Minibinder design against the thioesterase YigI

Target, the medium/long-chain acyl-CoA thioesterase YigI from Burkholderiales: MNPAVLEAGADSVTDHTPDHTPDTRALFAQVAFNHLLGLQREFAEGGVARLSLDLRPELTNNFGVVHGGVLMSLMDSAMSSAALSASGFQKAVVTIDMSTSFHRPGRGRLLAHASCQGGGRSVCFCEARVEDASGQVVARAMGTFRYVRV

Starting binder, 66 residues: MTLEEKIRAAIKEQEEAHIEKVKKLLKEDDPDISEEEFAAKVEKLSKRVKEFRKEKLEVALRIVFG

Predicted complex (target, then binder):
Amino acid sequence: MNPAVLEAGADSVTDHTPDHTPDTRALFAQVAFNHLLGLQREFAEGGVARLSLDLRPELTNNFGVVHGGVLMSLMDSAMSSAALSASGFQKAVVTIDMSTSFHRPGRGRLLAHASCQGGGRSVCFCEARVEDASGQVVARAMGTFRYVRV
Amino acid sequence: MTLEEKIRAAIKEQEEAHIEKVKKLLKEDDPDISEEEFAAKVEKLSKRVKEFRKEKLEVALRIVFG
Repeated sequence: MNPAVLEAGADSVTDHTPDHTPDTRALFAQVAFNHLLGLQREFAEGGVARLSLDLRPELTNNFGVVHGGVLMSLMDSAMSSAALSASGFQKAVVTIDMSTSFHRPGRGRLLAHASCQGGGRSVCFCEARVEDASGQVVARAMGTFRYVRV
Repeated sequence: MTLEEKIRAAIKEQEEAHIEKVKKLLKEDDPDISEEEFAAKVEKLSKRVKEFRKEKLEVALRIVFG
């Protein structure tokens, strides 16, 4: 038995919008890597996002300092979330590139702030920073993201 | 060139390359973009790129010169 069927009789007309636009808000929780790292998305709306991460020993070097790769992953996810929210969660995104700058050792609870700074229909340019609990900047990034359908 | 001048030049080159990539991607995304809209987007994004590269330069100079 087929589930409930969308209206099929409109196939003959030009449609300037998709038949439906999937809600991509849930994609964050479905990414196993985000769960592996323990990333928490506190919000993403209007092209702005905030994520947090409570460090644990697996994410740090021998001195309790977060690995640079973890910072890159945190910022990539934050910028991706900002880009998704800028689309109203009507699209998915893939990372095209990132550039990072590591400013200070990161310890403890880290907070990533990201925003979409511009773009168009298929591309979004974002920036991010990571702060520690004292509000000091640990790292910054800029990234380019391509919007993809479903 | 002094070492400081070399560092400044390298960061400036990165900035210029980054801005050129932004311009290229904007044109690919919308080949019919008007000159006015293109210039406005480039100006806004270039300001963010320049600030990012300025912060990177400051970190690099601090590492090398204290």

The site is a stretch of target β-strands bearing hydrophobic F125 and M142 among polar side chains, flanked by H103 and the loop from G119 to S122. Binder helix 1 lies over target F125 and reaches that loop, while helix 2 runs from target G119 to H103. All structures and binding effects here are computed, not measured. Below, residues belong to the binder unless assigned to the target.

1. The replacements are V to A at position 22 in helix 1 and K to G at position 44 in helix 2. V22 rests on target F125, and K44 grazes target Q117. For this pair, predicted binding is lower than for the start, which is kept. A22 still meets target F125, but L25 no longer does, and G44 has no stable contact. Thinner hydrophobic cover or a helix loosened by glycine could be responsible.

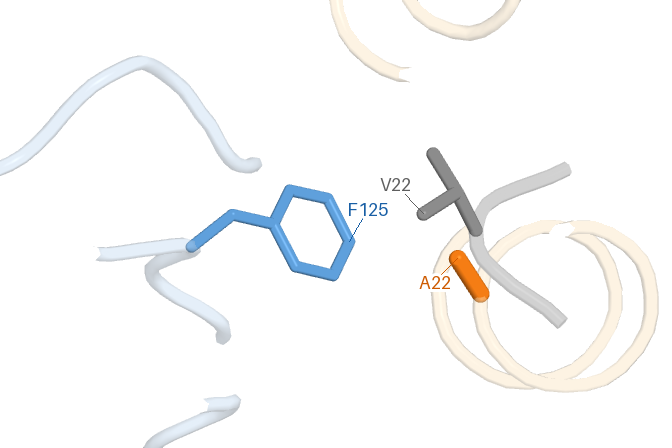
V to A at position 22 beside target F125, with the old side chain gray, the new one orange and the target blue. Dashes in these pictures mark polar contacts in a single prediction; the description keeps to bonds found in a majority of the models.

2. This design changes E to H at position 55 and V to A at position 59, in helix 2. E55 lies against target R140, and V59 against target H103. The predicted effect on binding is an improvement, and both replacements are carried forward. Each position keeps its partner, while distant D30 gains a salt bridge to target R121. That bridge may contribute, but neither replacement can be credited alone.

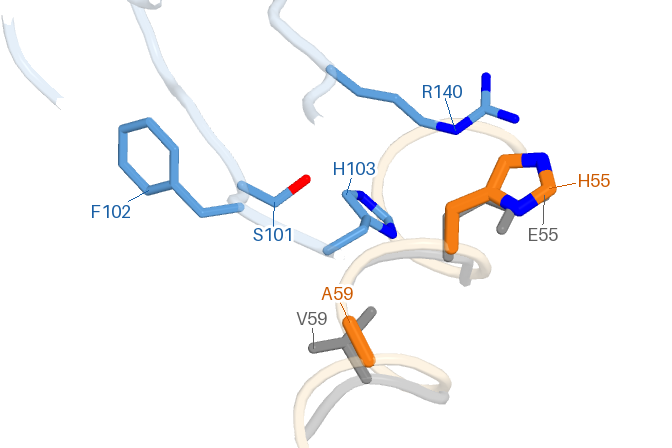
E to H at position 55 and V to A at position 59, with target H103 and R140.

3. The replacement is V to F at position 22, where valine touches target F125. With it, the binder is expected to underperform the best design so far, so valine stays. F22 reaches the same ring, but L26 loses target F125 and L45 loses target Q117, suggesting that the bulkier side chain crowds its neighbours.

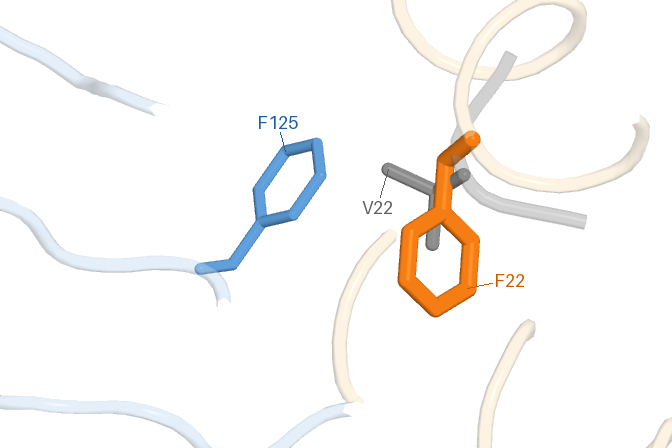
V to F at position 22, beside target F125.

4. V to F at position 22 is now paired with D to S at position 29, also in helix 1. V22 meets target F125, and D29 hydrogen-bonds to target R121 and S122. The pair hurts modelled binding and is dropped. S29 keeps those hydrogen bonds, but F22 shifts to target G119, and both L25 and L26 leave target F125. Disturbed packing and the missing negative charge are both plausible costs.

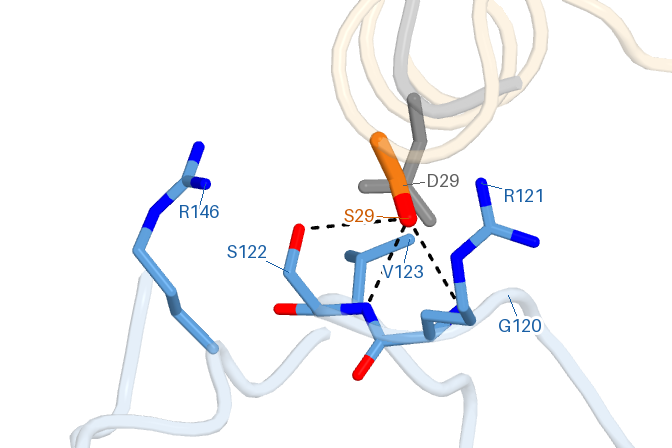
D to S at position 29, with target G120 through V123.

5. The replacements are D to Q at position 30, in the binder's loop, and R to T at position 62 in helix 2. D30 pairs with target R121, and R62 hydrogen-bonds to the backbone of target H103. Introducing them is predicted to leave binding about the same, and they are not adopted. Q30 touches target G120, while T62 has no lasting partner. The two lost polar contacts appear dispensable.

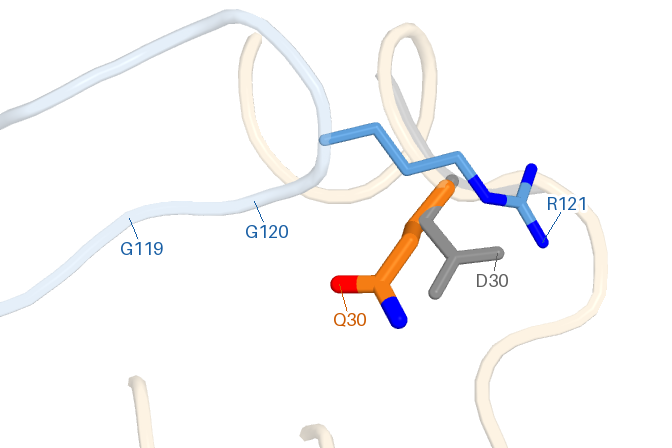
D to Q at position 30, near target G119, G120 and R121.

6. This design changes K to M at position 44 and F to Y at position 52, in helix 2. K44 brushes target Q117, and F52 sits on target S99, T100 and R140 through M142. For this pair, computed binding is lower, and neither is kept. M44 remains marginal, while Y52 adds hydrogen bonds to target S99 and T100. The contacts do not explain the decline.

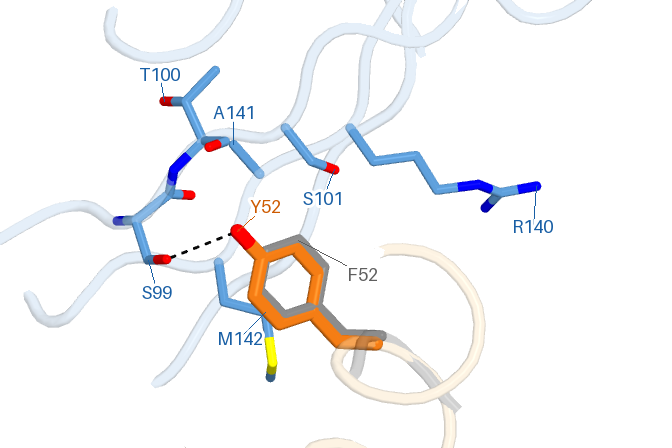
F to Y at position 52, with target S99, T100, R140 and M142.

7. F to Y at position 52 is made alone, over the same target patch around S99 and M142. Judged against the best design so far, its predicted effect is neutral, so F52 stays. Y52 again hydrogen-bonds to target S99 and T100, perhaps only repaying the cost of taking its hydroxyl out of water. This points to M44, alone or combined with Y52, as the liability in design 6.

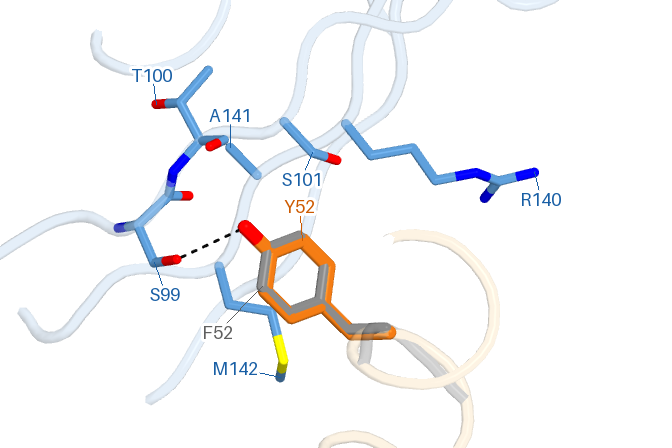
F to Y at position 52, beside target S99 through S101 and R140 through M142.

8. The replacement is K to Q at position 41 in helix 2, where lysine hydrogen-bonds to the backbone of target G119. With it, the binder is expected to fall far below the best design so far, and K41 is retained. Q41 still bonds to that backbone, so the contacts leave the large loss unexplained. Lysine's charge or reach may matter.

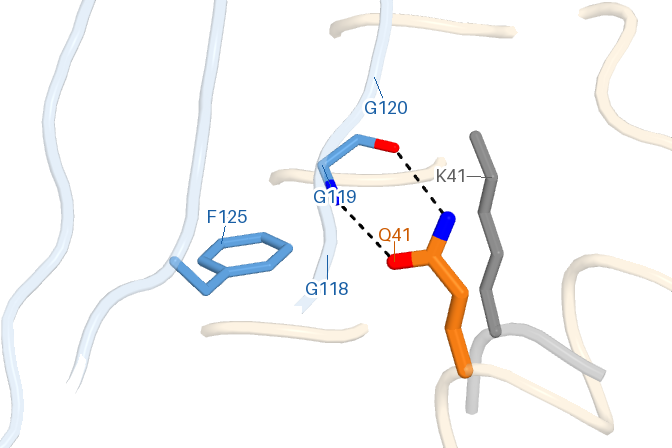
K to Q at position 41, with target G118 through G120 and F125.

9. The replacements are F to W at position 52 and A to L at position 59. F52 covers the target patch around S99 and M142, and A59 touches target H103. The pair hurts predicted binding and is set aside. W52 extends to target S101, which K56 loses, and L59 stays on target H103, where R62 loses its hydrogen bond. Either larger side chain might displace this end of helix 2.

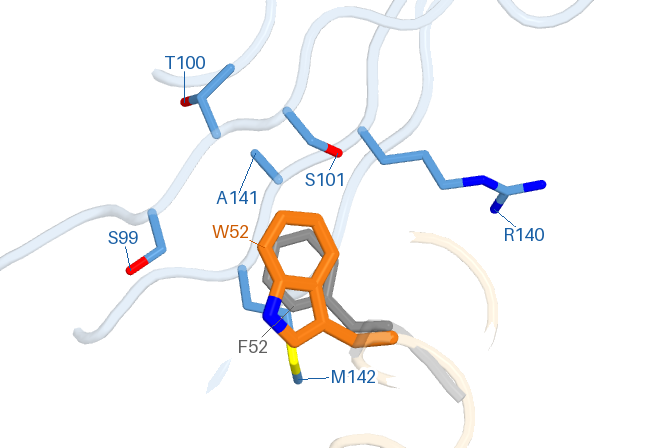
F to W at position 52, with target S99, S101, R140 and M142.

10. The replacement is E to D at position 43, a helix 2 residue with no persistent target contact. Introducing it leaves modelled binding essentially intact, and E43 stays. D43 also has no partner, as might be expected of a shorter acid outside the interface.

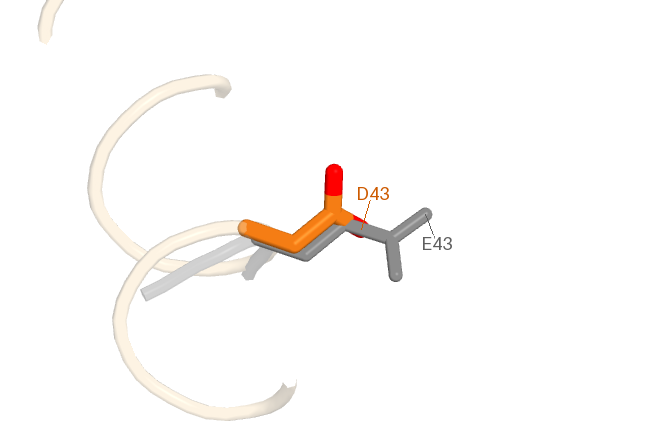
E to D at position 43, with no target residue near enough to draw.

11. This design changes R to N at position 48 and A to E at position 59, in helix 2. R48 forms a salt bridge with target E127 and leans on target Q117, while A59 meets target H103. For this pair, predicted binding is lower, and both are discarded. N48 hydrogen-bonds to target Q117 but lacks the bridge, a plausible cost. E59 may also contribute: it keeps contact with target H103, but R62 loses its bond there.

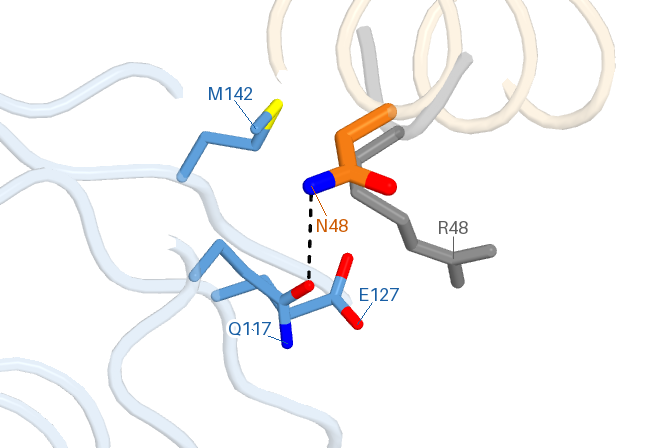
R to N at position 48, with target Q117, E127 and M142.

12. K to Q at position 41 is combined with A to E at position 59. K41 bonds to the backbone of target G119, and A59 touches target H103. The computed effect on binding is a reduction, so neither is kept. Both contacts persist, while R62 again loses its hydrogen bond. Design 8 makes Q41 the likelier cause, though it is unclear why this drop is smaller.

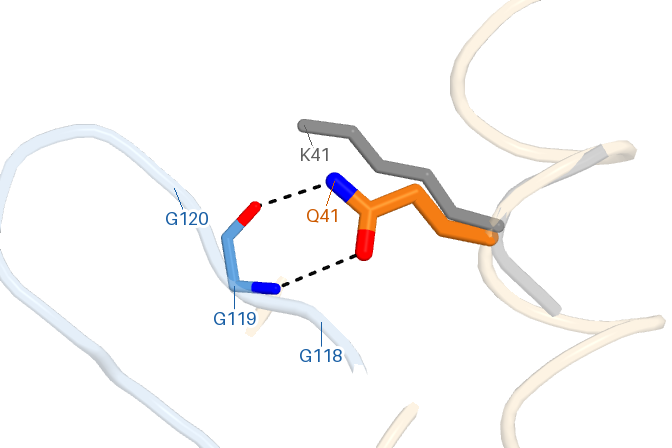
K to Q at position 41, beside target G118, G119 and G120.

13. The replacement is D to A at position 29, where aspartate hydrogen-bonds to the target backbone at R121 and S122 and to that serine's side chain. With it, the binder is expected to underperform the best design so far, and D29 stays. A29 touches only target V123, and D30 loses its salt bridge. The target loop probably needs a hydrogen-bond acceptor, which a methyl group cannot supply.

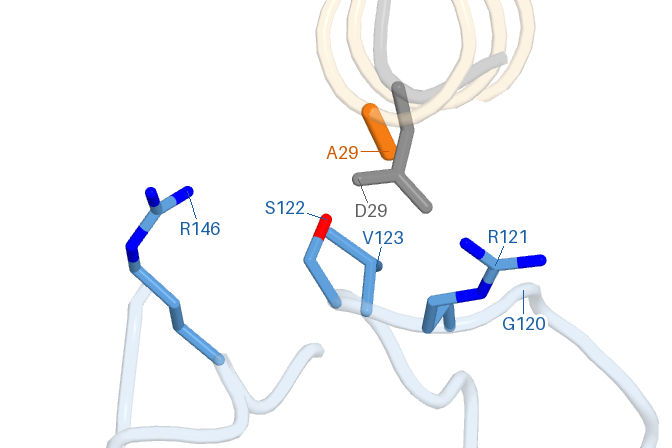
D to A at position 29, with target G120 through V123.

14. The replacement is I to K at position 63, near the end of helix 2, where isoleucine only skims target F102. It helps predicted binding and is carried forward. K63 hydrogen-bonds to the backbone of target F102, while R62 gives up its bond to target H103. A flexible amine probably suits this exposed backbone better than a branched hydrocarbon does.

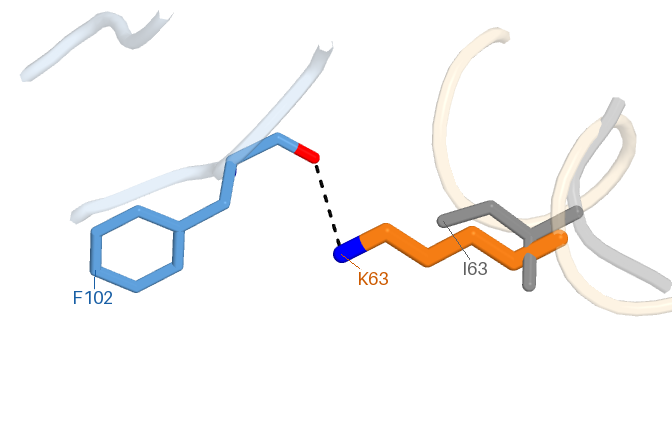
I to K at position 63, beside target F102.

15. The replacements are L to H at position 45 and K to M at position 56, in helix 2. L45 contacts target Q117 and F125, and K56 contacts target S101. Introducing them is predicted to raise binding, and both are carried forward. Each keeps its partners, and F52 gains target S101. Histidine may suit its mixed polar and aromatic surroundings, and methionine may pack without burying a charge, but their effects are not separated.

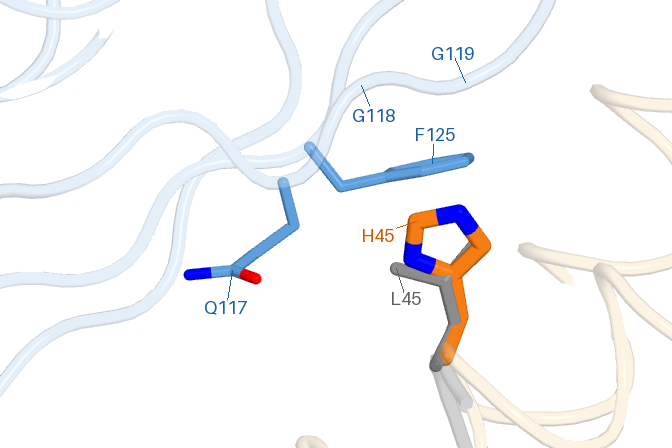
L to H at position 45, with target Q117 and F125.

16. H to E at position 55 and M to K at position 56 restore two starting residues. H55 lies on target R140, and M56 on target S101. For this pair, predicted binding is lower, so H55 and M56 stay. Unchanged contacts offer no explanation, though E55 forms no salt bridge with target R140. At least one of these positions seems to prefer its less charged residue.

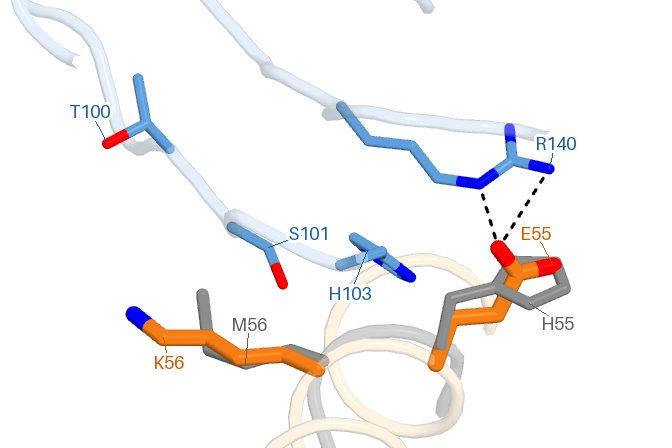
H to E at position 55 and M to K at position 56, with target S101 and R140.

The best overall is design 15, which carries H45, H55, M56, A59 and K63. It has a confidently modelled interface and is predicted to bind far better than the start.

Final sequence: MTLEEKIRAAIKEQEEAHIEKVKKLLKEDDPDISEEEFAAKVEKHSKRVKEFRKHMLEAALRKVFG

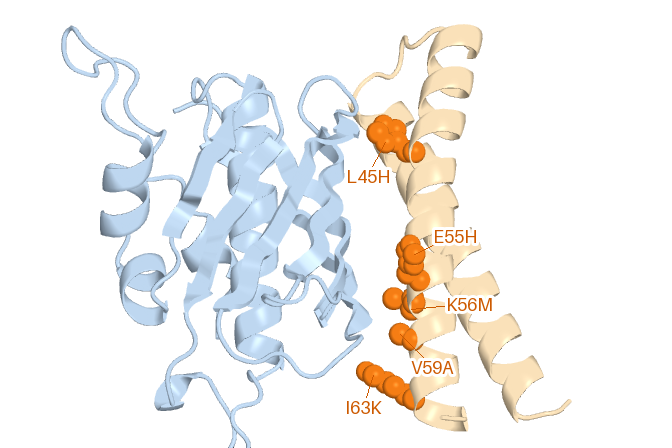
The final complex, with the target pale blue, the binder pale orange and side chains that differ from the start as orange spheres.

The predictions favor a closely fitted hydrophobic centre, with V22, L25 and L26 on target F125, and H18, V49 and F52 on target M142. Valine fares best of the residues tried at 22, and position 52 accepts phenylalanine or tyrosine. Around this centre, they favor aspartate at 29 and lysine at 41 for the target loop, and lysine at 63 for the backbone of target F102. Support for K44, for R48 opposite target E127, and for H45, H55, M56 and a small residue at 59 rests on paired replacements. Positions 30, 43 and 62 appear tolerant. The predictions argue against phenylalanine at 22, alanine at 29, added bulk at 52 and 59 together, and especially glutamine at 41.